Target, the ATP synthase epsilon chain: MAATSALTVSVVAADKEVWSGQASIVIAKTTEGEIGILPGHEPMLALLAQGEIEVRITPLDGPKVSVSADNGFLSVENNNVAIVAALAELVS

Starting nanobody, numbered sequentially along the chain: EVQLLESGGGEVQPGGSLRLSCAASGFTVSTTDMHWYRQAPGKQREWVSTIDDDGDIYYASSVKGRFTISRDNAKNTLYLQMSSLRAEDTAVYYCAKVSGDPDTGEVETYWGQGTLVTVKP

The two are predicted to dock like this:
Amino acid sequence: MAATSALTVSVVAADKEVWSGQASIVIAKTTEGEIGILPGHEPMLALLAQGEIEVRITPLDGPKVSVSADNGFLSVENNNVAIVAALAELVS
Amino acid sequence: EVQLLESGGGEVQPGGSLRLSCAASGFTVSTTDMHWYRQAPGKQREWVSTIDDDGDIYYASSVKGRFTISRDNAKNTLYLQMSSLRAEDTAVYYCAKVSGDPDTGEVETYWGQGTLVTVKP
Repeated sequence: MAATSALTVSVVAADKEVWSGQASIVIAKTTEGEIGILPGHEPMLALLAQGEIEVRITPLDGPKVSVSADNGFLSVENNNVAIVAALAELVS
Repeated sequence: EVQLLESGGGEVQPGGSLRLSCAASGFTVSTTDMHWYRQAPGKQREWVSTIDDDGDIYYASSVKGRFTISRDNAKNTLYLQMSSLRAEDTAVYYCAKVSGDPDTGEVETYWGQGTLVTVKP
């Protein structure tokens, strides 16, 4: 259909960036429910829910990435998606 | 050439059920991340559900427990089984795939023409 820029995703734990890359979709479990974020998504800020896996990222290249985050939030603006948490782990 | 064709929409009463189909050609559904979206009049297109190429399934909280995404590899077709339908589910439903180019950082989203679901009050 129409080409657009991919999402630019950054996953940051309190002290370090845990993962970054380009993605086609980010699916996140927020305190208000699950949401799928595509390129062009409106600006938003959400608190991540507690759970086993709160964020699923589909990179443009390579395997899917799942993130378990403790007391985290997700922000979206201009195709930039940031996941920031006190503790975050990549899970398989 | 990638083509997606949705069908199965119609009018139903609240609490009713419908099954939407998305016939795909030009690519293999079973090895592709596939999505359902919907767009109600005057609203933005809203993500509904995803089945990824690993077979993992995700739902928007507004439909979880009521809608089921599935696929039939032999027919190269994606499905959305909807039950316990509510007035707020009234929308045009689209299936979609997204292709990304890691060299350019661009994505292209392929949509079908959509199928209308109307839940009468």

Every structure and binding outcome here was computed, not measured.

The first candidate changed the binder's CDR3, with V to A at position 107 and E to D at position 108. V107 had touched target T4, A6, S24 and P39, and E108 target M1. Computed binding was essentially unchanged, so the starting sequence remained the working design. A107 touched less of the target but kept a backbone hydrogen bond to its T4, suggesting that valine's extra bulk was dispensable.

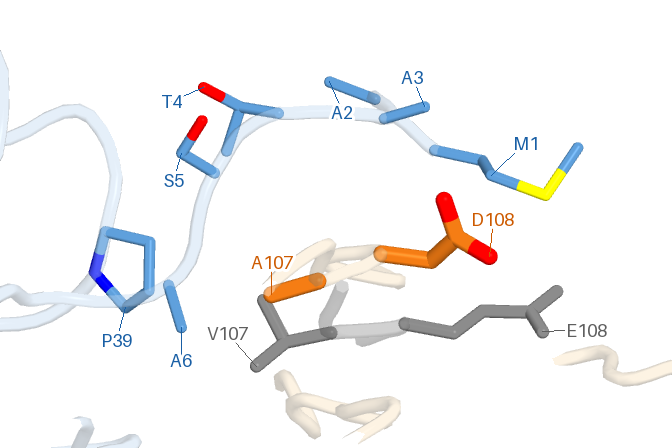
V to A at position 107 and E to D at position 108 near target M1 through A6 and P39, with old side chains gray, new ones orange and target residues blue. Each close-up shows one of several predicted models, with close polar atoms joined by dashes; the discussion ignores those that don't recur across predictions.

Next came Y to R at position 59 in CDR2 and E to N at position 106 in CDR3. The old residues had only grazed the target, Y59 at E34 and E106 at A3 through A6 and L60. Predicted binding held level, and neither mutation was kept. Both replacements stayed peripheral, which probably explained the indifference.

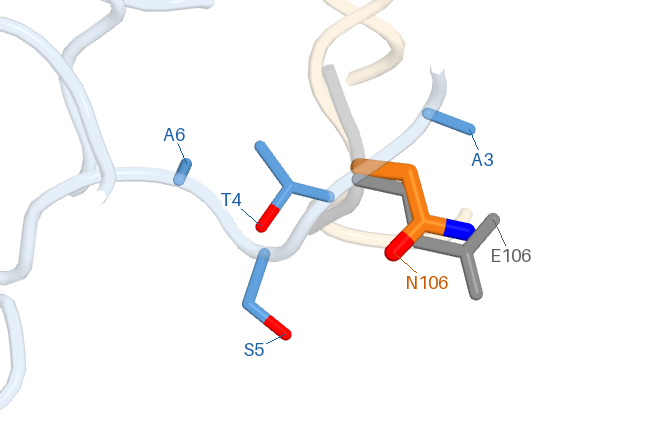
E to N at position 106, beside target A3 through A6.

The third candidate combined Y to W at position 58 in CDR2, which lay against target I27 and R56, with V to N at position 107, whose backbone bonded to target T4. It was predicted to bind more weakly and was dropped. W58 kept the same partners, but N107 moved to target L60, and CDR3 lost its backbone bonds to target T4 and A6. A polar amide may have suited this largely nonpolar patch poorly.

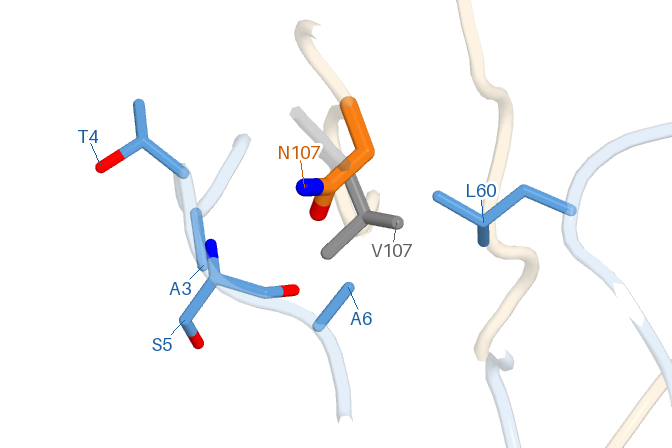
V to N at position 107 near target T4, A6 and L60, with the old binder laid onto the new pose.

V to Y at position 107 was then paired with Y to F at position 110. The valine had nestled among target T4, A6, S24 and P39, while Y110 had brushed target M1. Computed binding went down sharply, and the pair was discarded. No reliable arrangement of the complex emerged, so crowding by the new ring at 107 remained a conjecture.

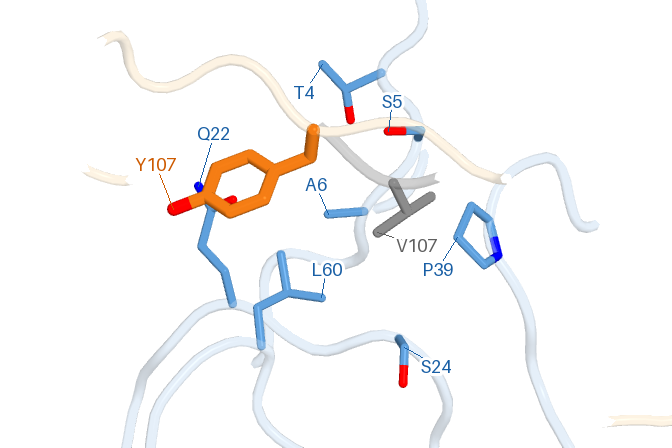
V to Y at position 107, among target T4, A6, S24, P39 and L60.

Another candidate carried T to W at position 50 in CDR2, which touched target I27, and E to L at position 108, next to target M1. The mutations were predicted to destabilize the complex and were not retained. W50 reached target I25, I27 and K64, and L108 met target A3, but binder D52 and D54 lost their salt bridges to target R56. The bulky indole may have displaced its neighbors.

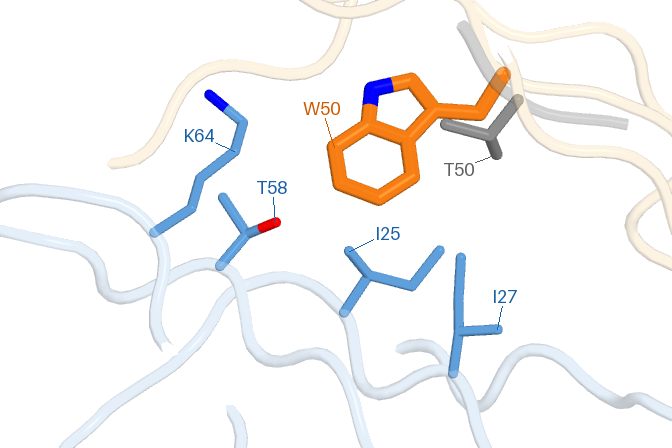
T to W at position 50, with target I25, I27, T58 and K64.

In CDR3, G to Y at position 100 accompanied T to M at position 109. G100 had scarcely reached target L60, and T109 had skimmed target M1 and A2. Computed binding went up, and this candidate became the working design. Y100 lay against target L60 and D61, while M109 touched target L38 and formed a backbone hydrogen bond with target A2. Covering these leucines plausibly helped, although neither mutation was tested alone.

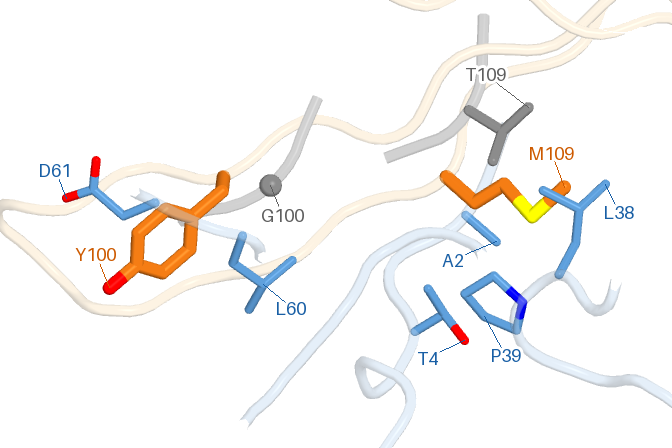
G to Y at position 100 and T to M at position 109, with target A2, L38, L60 and D61.

The seventh candidate introduced Y to L at position 58 and Y to H at position 100. Y58 had contacted target I27 and hydrogen-bonded to target R56, and Y100 had covered target L60 and D61. It was predicted to bind more weakly than the working design and was set aside. L58 kept its neighbors without the hydrogen bond, and H100 reached only target L60. The smaller side chains probably covered these surfaces less well.

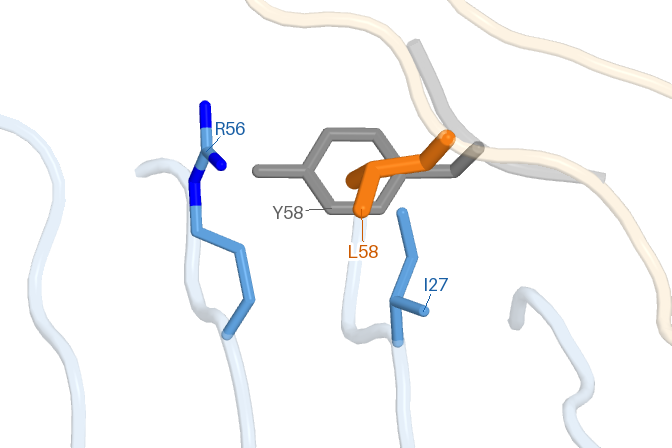
Y to L at position 58, beside target I27 and R56.

D to A at position 53, a CDR2 residue salt-bridged to target K64, was tried with Y to D at position 100, over target L60 and D61. The pair was predicted to destabilize the complex greatly and was rejected. Neither replacement held a lasting contact, although binder D52 and D54 now paired with target K64. An aspartate at 100 would cover leucine poorly and might repel target D61.

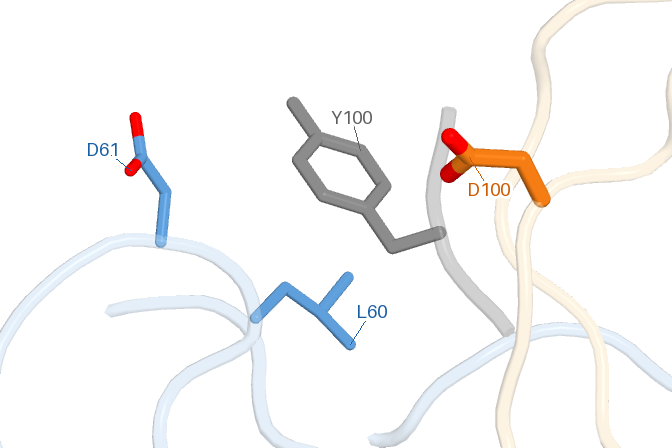
Y to D at position 100, near target L60 and D61.

The next mutations were D to K at position 33 in CDR1 and Y to F at position 58. D33 had formed a salt bridge with target K64, and Y58 had met target I27 and R56. Computed binding went down steeply, leaving the working design in place. The binder could not be positioned with confidence, but a positive charge facing the target's lysine was a likely liability.

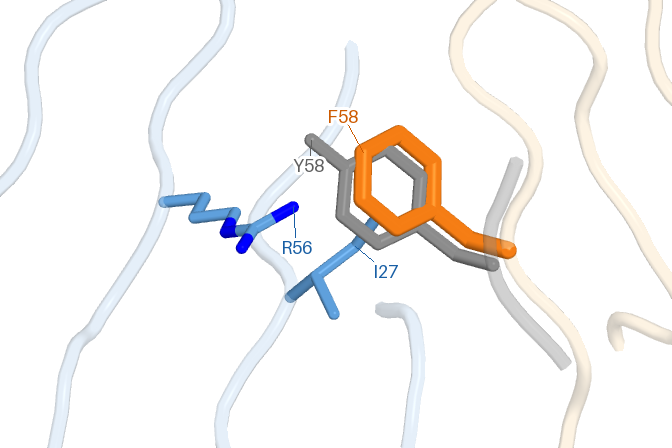
Y to F at position 58, with target I27 and R56.

The tenth candidate made Y to P at position 100, which touched target L60 and D61, and M to V at position 109, which touched target L38. It was predicted to bind much more weakly and was abandoned. P100 retained only target L60, and V109 only the backbone bond to target A2. Binder H35 and W47 also lost target I25, suggesting that shorter side chains or proline's rigidity disturbed the fit beyond CDR3.

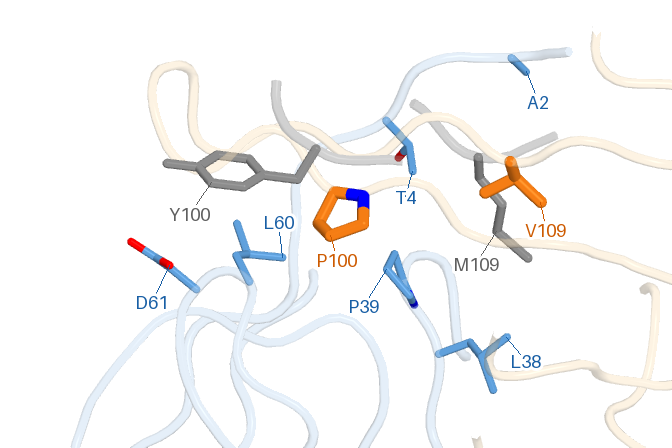
Y to P at position 100 and M to V at position 109, with target A2, L38, L60 and D61.

Y to F at position 58 returned, now with V to A at position 107. Y58 had engaged target I27 and R56, and V107 target T4 through A6 and L60. The combination was predicted to stabilize the complex and became the working design. F58 kept both partners without the hydroxyl's hydrogen bond. A107 bonded to the backbone of target S5 instead of T4, while binder M109 and W111 gained backbone bonds to target A3 and M1. Alanine may have allowed closer pairing with the target's N-terminal segment, though the mutations' contributions were not separated. The result also pointed to binder K33 as the ninth candidate's problem.

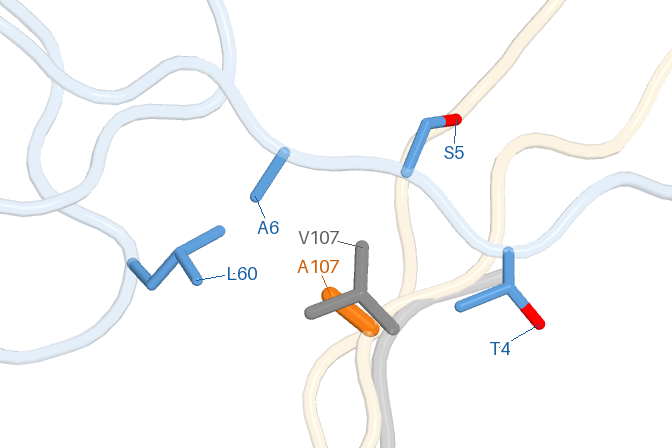
V to A at position 107, beside target T4, S5, A6 and L60.

In CDR1, D to W at position 33 was combined with H to I at position 35. D33 had paired with target K64, and H35 had rested on target I25 and L38. Computed binding went far down, and both mutations were discarded. No trustworthy model of the complex resulted, though exchanging a salt-bridging acid for a large ring was a plausible cause.

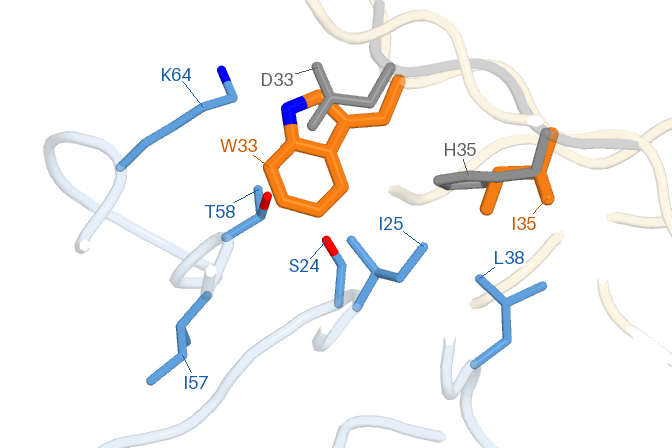
D to W at position 33 and H to I at position 35 near target I25, L38 and K64, with the variant laid onto the earlier design's pose.

The following candidate had F to Y at position 58, against target I27 and R56, and E to L at position 108, against target A3. It was predicted to bind far more weakly and was not kept. Y58 lost target R56, and although L108 still touched target A3, its neighbors lost backbone bonds to target S5 and A3. Since tyrosine had served at 58 earlier, disturbed CDR3 pairing may have contributed.

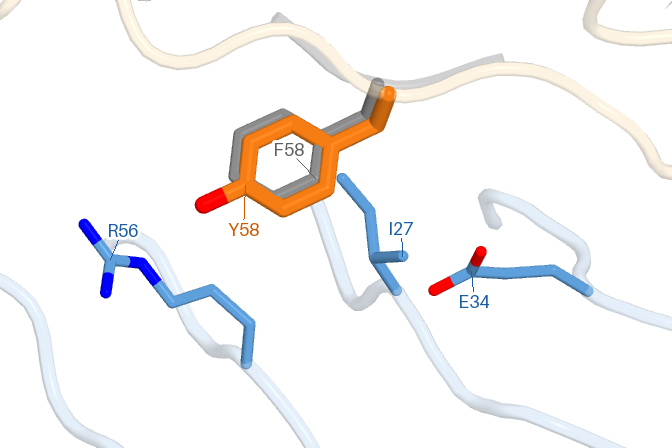
F to Y at position 58, with target I27, E34 and R56.

D to E at position 53 came with E to P at position 108. The old residues had contacted target K64 and A3, respectively. Computed binding went down, and the working design stood. E53 preserved the salt bridge and P108 still met target A3, but the backbone bonds to target S5 and A3 again disappeared. Proline possibly restricted the loop shape needed for that pairing.

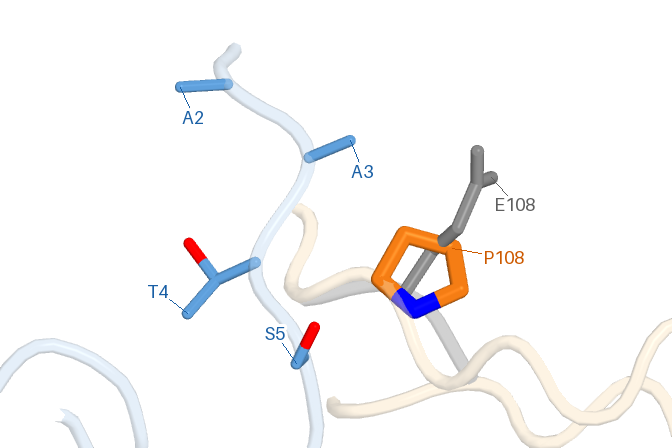
E to P at position 108, alongside target A2 through S5.

Within CDR2, the fifteenth candidate made D to Y at position 52 and I to T at position 57. D52 had leaned on target K64, whereas binder I57 had no consistent partner. It was predicted to bind more tightly and became the working design. Y52 spanned target I27 and K64, binder T50 gained target I25 and I27, and binder D33 hydrogen-bonded to target T58. Because T57 remained out of contact, the ring's nonpolar coverage was the likelier explanation, though it was not isolated.

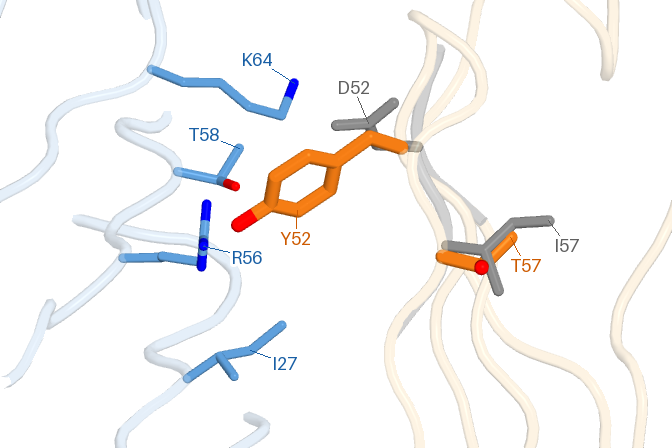
D to Y at position 52 and I to T at position 57, with target I27, R56, T58 and K64.

D to S at position 33 was next joined by F to Q at position 58. D33 had bonded to target T58 and K64, and F58 had covered target I27 and R56. These mutations were predicted to destabilize the complex severely and were dropped. The modelled placement was too uncertain to read contacts from, but removing both a charge and an aromatic face presumably cost support.

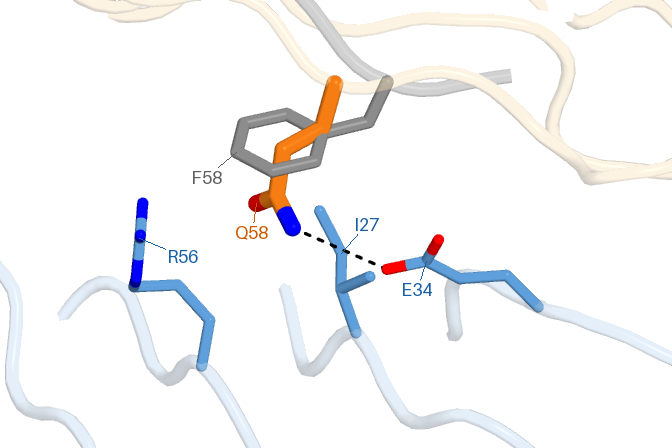
F to Q at position 58, near target I27, E34 and R56.

Another candidate paired Y to D at position 52, over target I27 and K64, with E to F at position 106, which lacked a stable contact. Computed binding went down substantially, so neither was adopted. F106 merely brushed target T4. D52 lost target I27, and the contacts that binder D33 and T50 had gained alongside Y52 vanished, supporting a role for that ring in seating its neighbors.

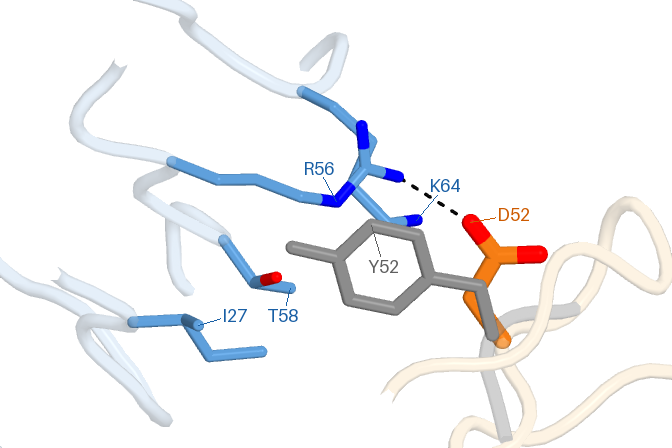
Y to D at position 52, with target I27, R56, T58 and K64.

F to E at position 58 was tested with E to W at position 108. F58 had lain across target I27 and R56, while E108 now only grazed target S5. The candidate was predicted to bind much more weakly and was rejected. E58 kept target I27 and formed a salt bridge with target R56, and W108 touched target A3, yet binder D33 lost its bonds to target T58 and K64. New charge pairs apparently could not replace the previous arrangement.

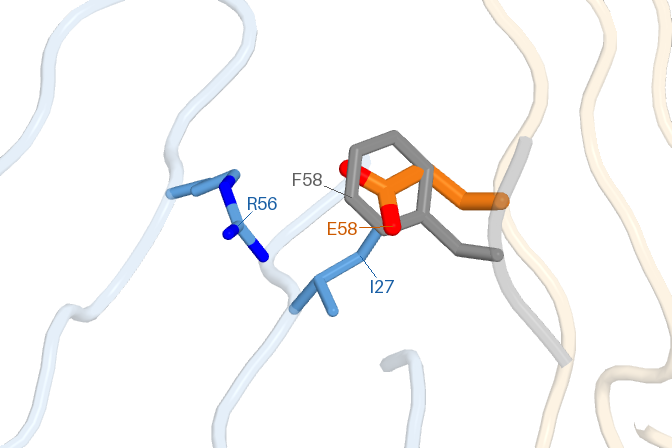
F to E at position 58, beside target I27 and R56.

Y to A at position 52 was combined with V to L at position 98 in CDR3. Y52 had contacted target I27 and K64, and V98 target S24 and P39. Computed binding went down heavily, and the mutations were not kept. With no dependable structure for the complex, lost aromatic coverage could not be distinguished from possible crowding by leucine.

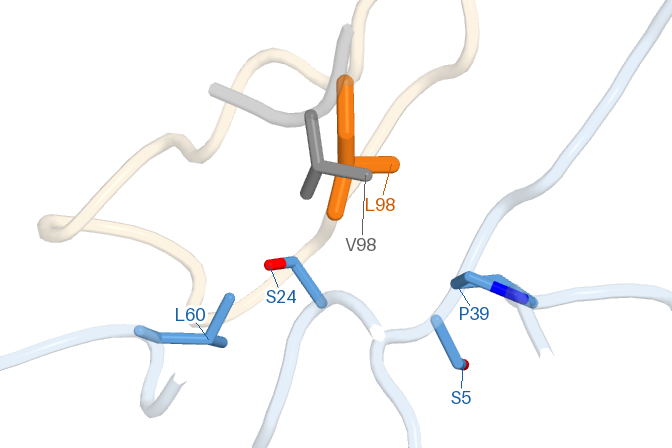
V to L at position 98, among target S5, S24, P39 and L60.

The fifteenth candidate was the best overall and was predicted to bind far more tightly than the starting nanobody, with a confidently modelled interface. It carried the new residues Y52, T57, F58, Y100, A107 and M109.

Final sequence: EVQLLESGGGEVQPGGSLRLSCAASGFTVSTTDMHWYRQAPGKQREWVSTIYDDGDTFYASSVKGRFTISRDNAKNTLYLQMSSLRAEDTAVYYCAKVSYDPDTGEAEMYWGQGTLVTVKP

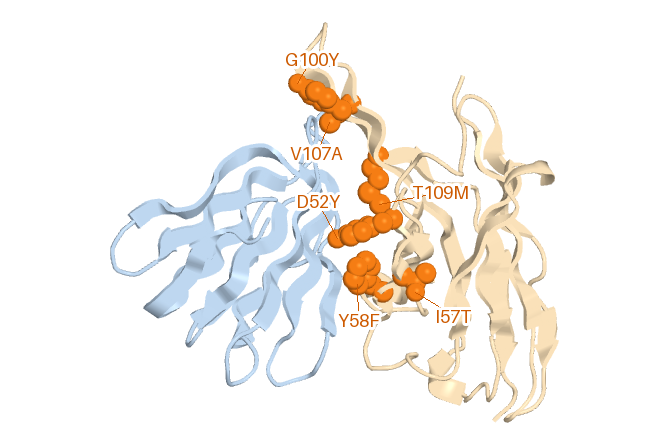
The whole final complex, with the target pale blue, the binder pale orange and side chains that differ from the start as orange spheres.

The predictions favored a binder that covered the target's nonpolar surface while offering acids to its K64. Binder D33 and D53 supplied those charges. Aromatic Y52 and F58 covered target I27 and the neighboring K64 and R56 side chains, while binder H35, T50 and framework W47 together covered target I25, I27 and L38. In CDR3, the favored combination was valine at 98 against target S24 and P39, tyrosine at 100 over target L60, a long nonpolar methionine at 109 reaching target L38, and a small residue at 107 whose backbone paired with the target's N-terminal segment.

Because mutations always came in pairs, these individual preferences remained inferences. The predictions disfavored candidates that removed the acid at binder position 33 or 53, gave up the favored rings at 52, 58 or 100, put tryptophan at 50, placed asparagine or tyrosine at 107, or replaced the acid at 108 with proline or a large nonpolar residue.